The binder, a nanobody, covered a surface of a viral head-tail joining protein made up mostly of β-strands, with a loop proline alongside. All structures and outcomes described here were computed, and none was confirmed by experiment.

Target sequence: MSIFTDAQRKTTEKIQQYGGALRVVRTSPVDEVTGTGGVDTIVGSGKAIQTEYSTRAIDGDKIKVGDKRLLVEASVVLQEDDKVQFAGKIWTVKRIEELNLDGNTRIFAKVQVRA

Starting nanobody: EVQLVESGGGLVQAGDSLRLSCTASGRTSSIYTMAWFRQAPGKEREFVSVINWNGRGTDYADSVRGRFSISADSAKNTVYLQMNSLKPEDTAVYYCAVGGEFDGILTTLAEEYDHWGQGTQVTVSS

Residues are numbered sequentially along each chain, not by an antibody scheme. At the start, most contacts came from the binder's CDR3 loop, where Phe102, Ile105, Thr107 and Leu109 gathered around target Ile42. Binder Leu106 and Thr108 formed backbone hydrogen bonds with that same residue, and Glu112 paired with target Arg23. Outside CDR3, binder Asp59 hydrogen-bonded to target Thr41, and framework Arg65 rested on target Pro29. Each round was compared with the baseline, the best design up to that point.

Round 1 combined I105A and L109R in CDR3. Ile105 had lain against target Thr41 and Ile42, and Leu109 against Ile42 and Gly44. Predicted binding was weaker, and the pair was dropped. The variant could not be placed reliably on the target. Both substitutions replaced a branched hydrophobic side chain near Ile42, so either could have been responsible.

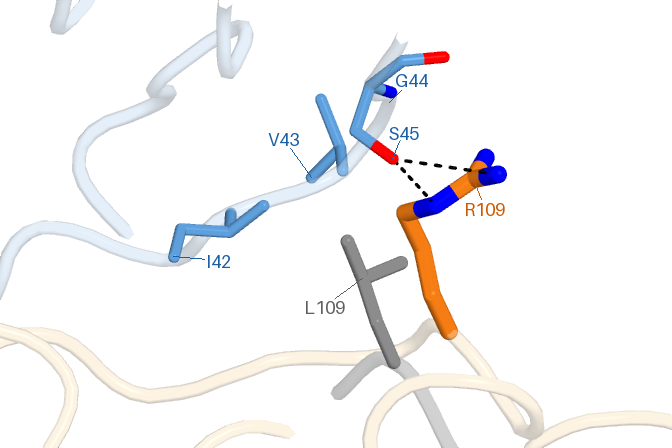
L109R beside target Ile42, Val43, Gly44 and Ser45, with the old side chain in gray, the new one in orange and target residues in blue. Each close-up shows one of several predicted models, with close polar atoms joined by dashes; the description keeps to bonds found in a majority of the models.

Round 2 made the single substitution L109K, at the leucine touching target Ile42 and Gly44. The modelled interaction got weaker, so leucine stayed. No dependable pose emerged, but a flexible, charged lysine was plausibly a poor match for a patch of hydrocarbon and backbone.

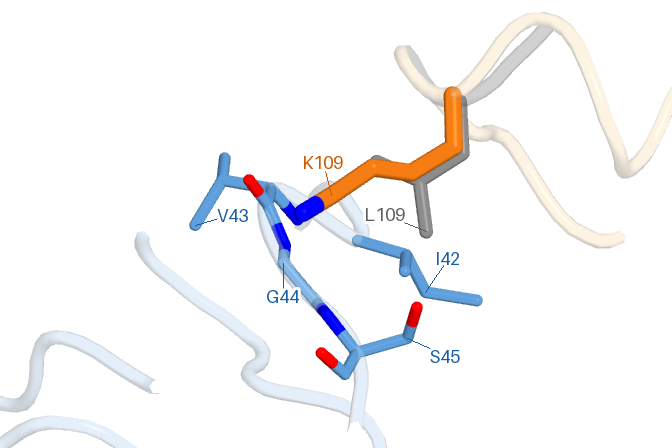
L109K laid onto the earlier design's pose, with target Ile42 to Ser45.

Round 3 paired T108I with L109E. Binder Thr108 had made a second hydrogen bond to the backbone of target Ile42 besides its main-chain one, while Leu109 covered Ile42 and Gly44. Predicted binding weakened, and neither substitution was kept. The new contacts were uncertain. Losing the threonine hydroxyl, adding a charge at 109, or both may have mattered.

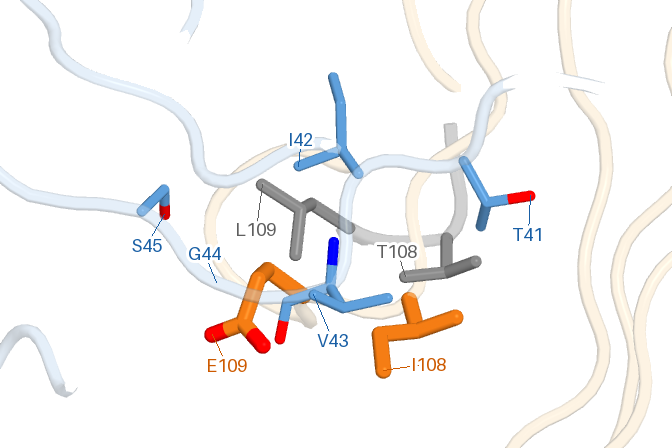
T108I and L109E with target Thr41 to Ser45.

Round 4 introduced L106M in CDR3, where leucine had leaned on target Thr41 and bonded through its backbone to Ile42. The modelled interaction got stronger, and this design became the baseline. Met106 made the same contacts, so they did not explain the gain. Its unbranched, more flexible side chain may simply have settled more easily against the strand.

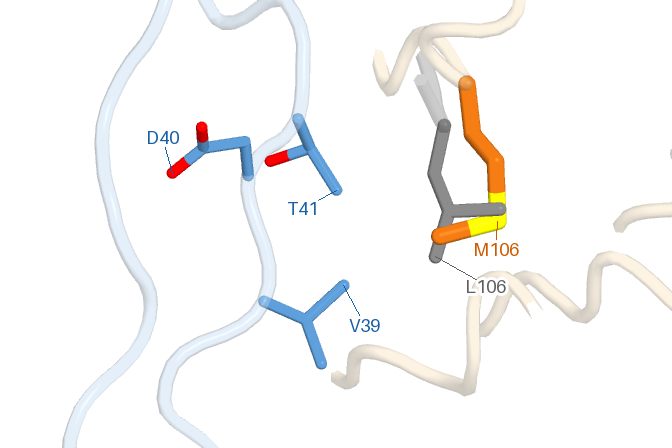
L106M with target Val39, Asp40 and Thr41.

Round 5 tested E112M, at the CDR3 glutamate that formed a salt bridge with target Arg23. Predicted binding was much weaker, and Glu112 was retained. The variant had no trustworthy placement. Methionine has a similar reach to glutamate but no charge, which suggested that the pairing with arginine was what this position supplied.

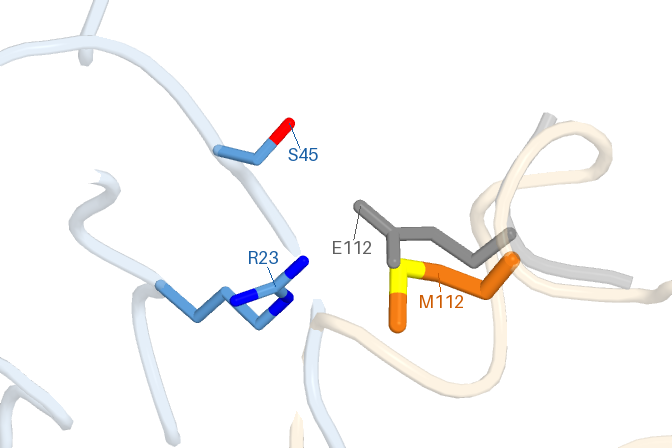
E112M laid onto the earlier design's pose, with target Arg23 and Ser45.

Round 6 brought D103T and T107P into CDR3. Asp103 had only grazed target Gln85, whereas Thr107 sat against target Ile42. The modelled interaction became far weaker, and both were discarded. No clear pose was found. Proline restricts the backbone and could have distorted the hydrogen-bonded stretch on either side of it, although its effect was not separated from that of D103T.

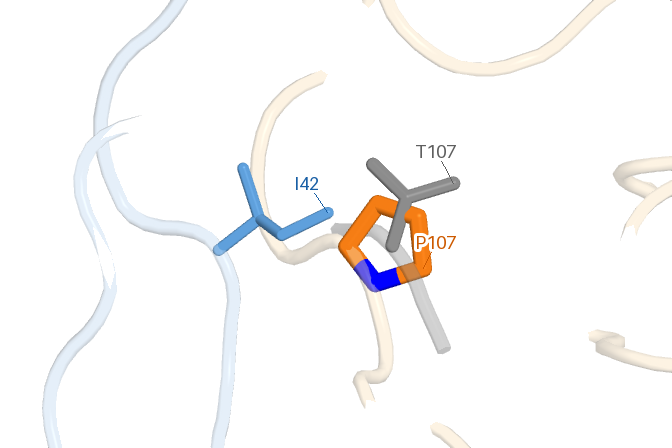
T107P with target Ile42.

In round 7, G57L in CDR2 accompanied L109F. Gly57 had marginal contact with target Val39, and in this baseline Leu109 lay along target Ile42, Val43, Gly44 and Ser45. Predicted binding was far weaker, leaving the baseline unchanged. Contacts could not be assigned with confidence. Both substitutions added bulk, so crowding was possible at either site, and phenylalanine alone could not be blamed.

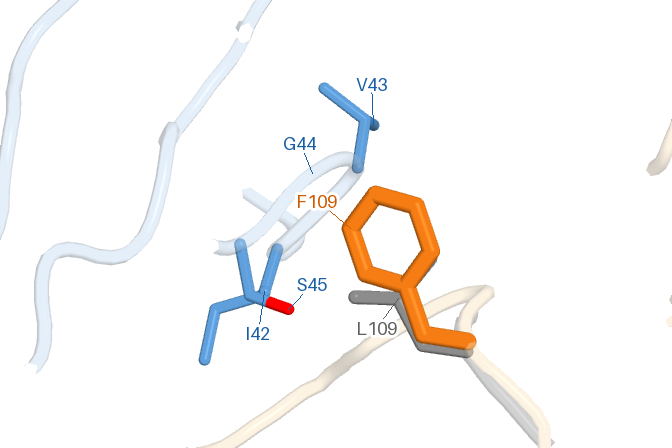
L109F laid onto the earlier design's pose, with target Ile42 to Ser45.

Round 8 tried G99N, at a CDR3 glycine with no consistent target contact. The modelled interaction was essentially unchanged, and the substitution was not carried forward. Asn99 found no regular partner either, so the position probably had room for this side chain but gained nothing from it.

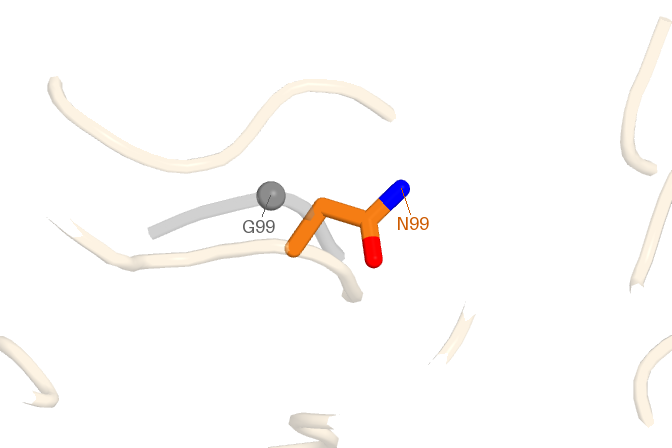
G99N, with no target residue near enough to be drawn.

Round 9 applied L109D to the leucine spanning target Ile42 to Ser45. The result was much weaker predicted binding, and aspartate was rejected. The pose was unresolved. A short, charged side chain would be expected to cover less of the strand and to pay a penalty for shedding water there.

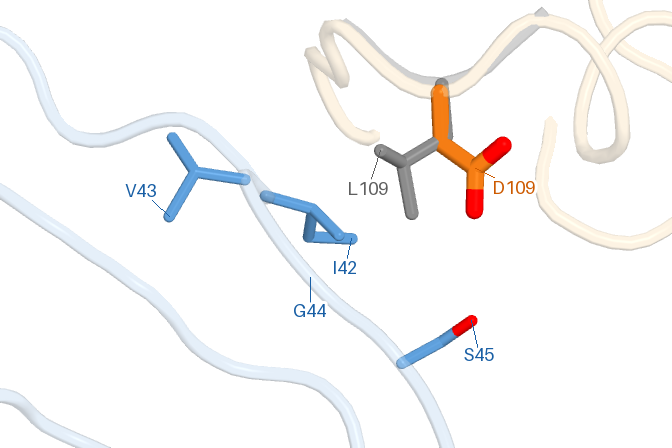
L109D laid onto the earlier design's pose, with target Ile42 to Ser45.

Round 10 made I105T, where binder Ile105 had nestled against target Val25, Thr41 and Ile42. The modelled interaction weakened, so isoleucine remained. Thr105 kept only the Ile42 contact. Binder Asp59 and Met106 also stopped packing against target Thr41, although Met106 reached target Val39 and binder Thr107 gained a hydrogen bond to the Ile42 backbone. The smaller, more polar threonine apparently filled the site less well, and the rearrangement did not compensate.

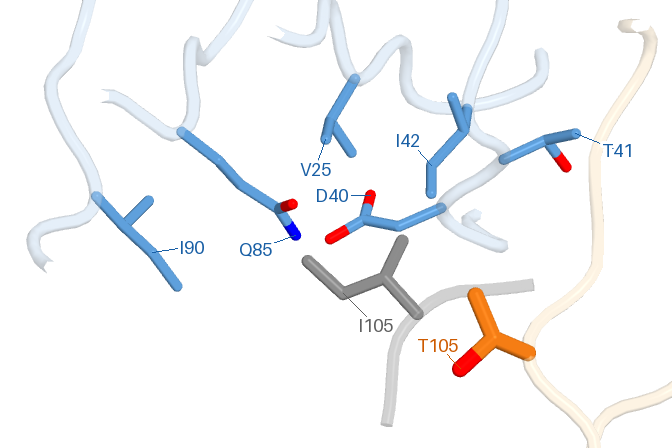
I105T with target Val25, Asp40, Thr41, Ile42, Gln85 and Ile90.

Round 11 tested G57Y, at the CDR2 glycine that brushed target Val39. Predicted binding became much weaker, and glycine was kept. There was no reliable pose to inspect. Both variants with a large residue here had fared badly, consistent with tight space or with a backbone shape that favors glycine.

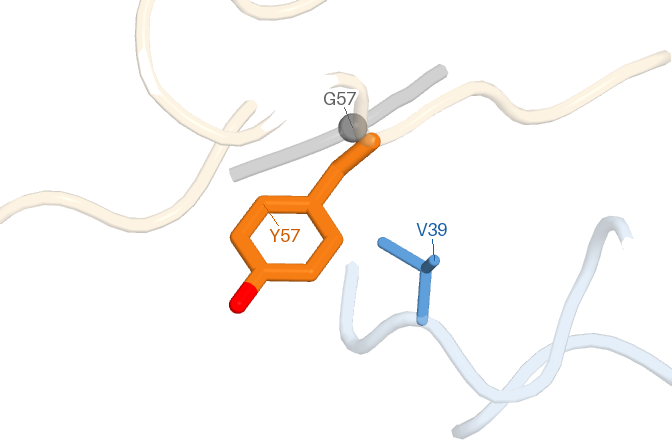
G57Y with target Val39.

Round 12 used L109A to shorten the side chain lying along target Ile42 to Ser45. The modelled interaction got far weaker, and the baseline stood. Although the variant's placement was uncertain, alanine added neither charge nor bulk, which implied that losing leucine's hydrophobic packing was costly in itself.

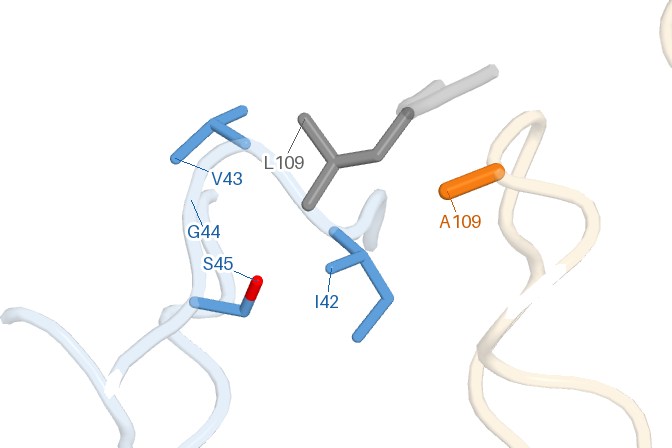
L109A with target Ile42 to Ser45.

Round 13 took L109E on its own, again replacing the leucine over target Ile42 to Ser45. Predicted binding was far weaker, and the variant was set aside. No contacts could be trusted. Being longer than aspartate did not rescue glutamate, presumably because a carboxylate still could not stand in for a nonpolar tip.

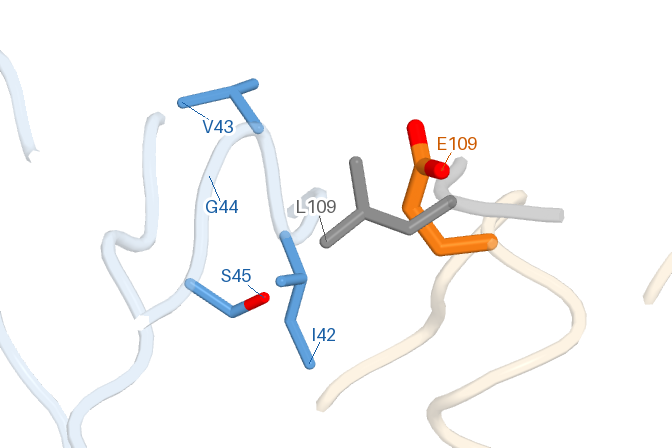
L109E with target Ile42 to Ser45.

Round 14 repeated L109K, now in the Met106 baseline, where the leucine touched target Ile42 to Ser45. The modelled interaction was much weaker, and lysine was not adopted. As in round 2, no convincing pose formed. With both positive and negative residues disfavored, the sign of the charge seemed not to be the issue.

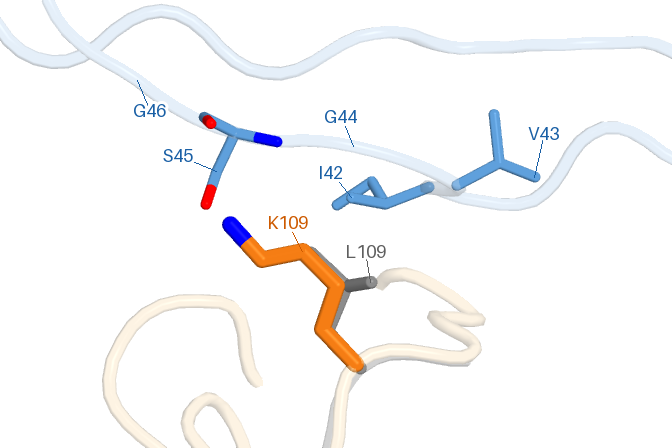
L109K laid onto the earlier design's pose, with target Ile42 to Gly46.

Round 15 introduced T108K. Binder Thr108 had rested on target Thr41 and made both its main-chain bond and an additional hydrogen bond to the Ile42 backbone. Predicted binding was stronger, and Lys108 joined Met106 in the baseline. Lysine kept the main-chain bond and the Thr41 contact and also reached target Val43. The additional bond disappeared, as did the hydrogen bond from binder Asp59 to Thr41 and the contact of binder Arg65 with target Pro29. Packing by lysine's long hydrocarbon stem may have outweighed those losses.

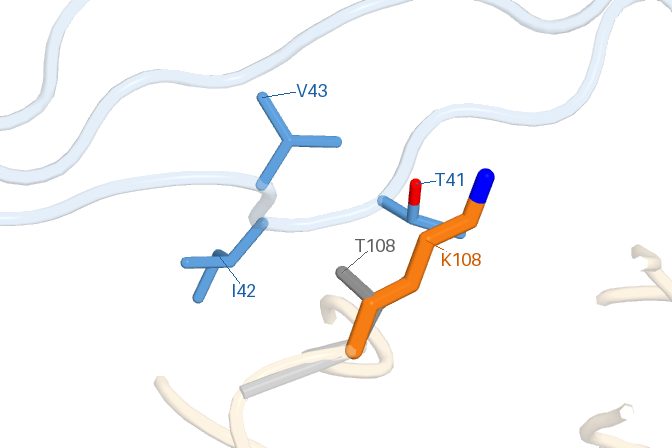
T108K with target Thr41, Ile42 and Val43.

Round 16 combined T58A in CDR2 with G100R in CDR3. Thr58 had just skimmed target Val39, and Gly100 had no persistent contact. The modelled interaction strengthened, and both entered the baseline. Ala58 still only skimmed Val39, and Arg100 found no stable partner. Elsewhere, binder Phe102 exchanged packing against target Gln85 for a backbone hydrogen bond to it, Ile105 added target Asp40, Arg65 regained target Pro29, and Met106 lost its packing against target Thr41. The benefit was probably indirect, through loop shape, and could not be assigned to either substitution.

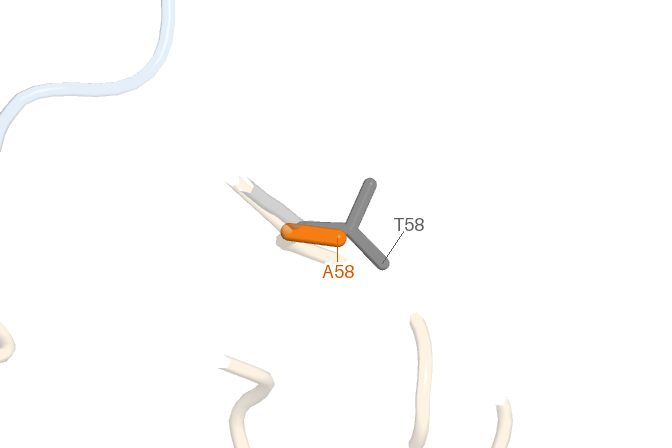
T58A, with no target residue near enough to be drawn.

Round 17 tried L109Q, at a leucine that now contacted target Ile42, Val43 and Gly44. Predicted binding came out far weaker, so leucine was retained. Gln109 touched only Gly44. Losing Ile42 and Val43 suggested that even an uncharged residue of similar size could not do leucine's job if its tip was polar.

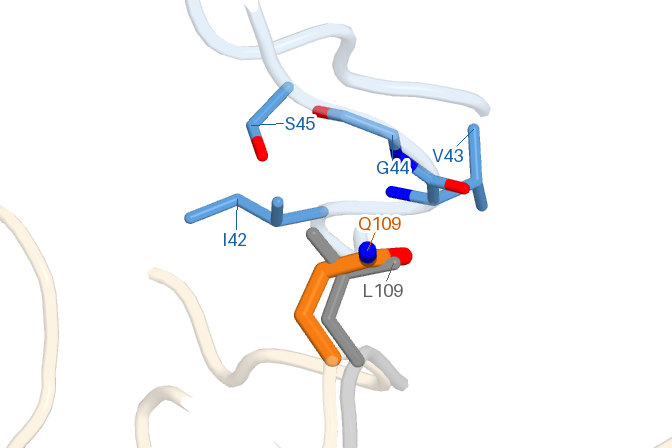
L109Q with target Ile42 to Ser45.

The best design overall came from round 16 and carried T58A, G100R, L106M and T108K. Its predicted binding was far stronger than that of the starting nanobody, and its interface was modelled with moderate confidence.

Final nanobody: EVQLVESGGGLVQAGDSLRLSCTASGRTSSIYTMAWFRQAPGKEREFVSVINWNGRGADYADSVRGRFSISADSAKNTVYLQMNSLKPEDTAVYYCAVGREFDGIMTKLAEEYDHWGQGTQVTVSS

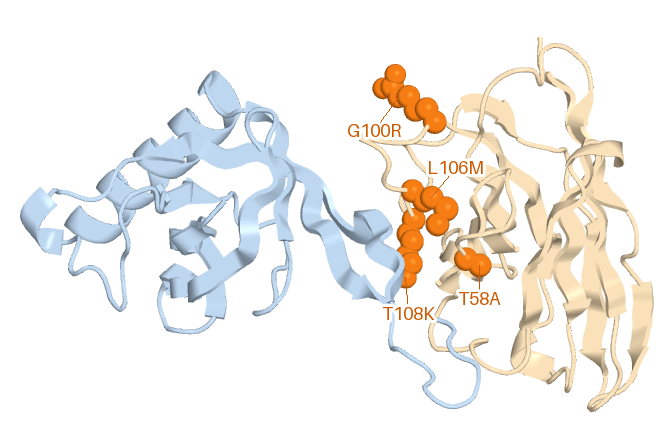
The whole final complex, with the target in pale blue, the binder in pale orange and the side chains that differ from the start as orange spheres.

Taken together, the predictions favored a CDR3 that paired its backbone with target Ile42 through positions 106 and 108 and surrounded that residue with Phe102, Ile105, Thr107 and Leu109. Branched hydrophobic side chains suited binder positions 105 and 109, and an acidic one suited 112, opposite target Arg23. Long, flexible methionine and lysine were preferred at 106 and 108, while Ala58 and Arg100 were supported only as a pair. The changes to avoid, by these predictions, were a charged, polar or very small residue at 109, a smaller polar one at 105, loss of the charge at 112, bulk at 57 and, less certainly, proline at 107.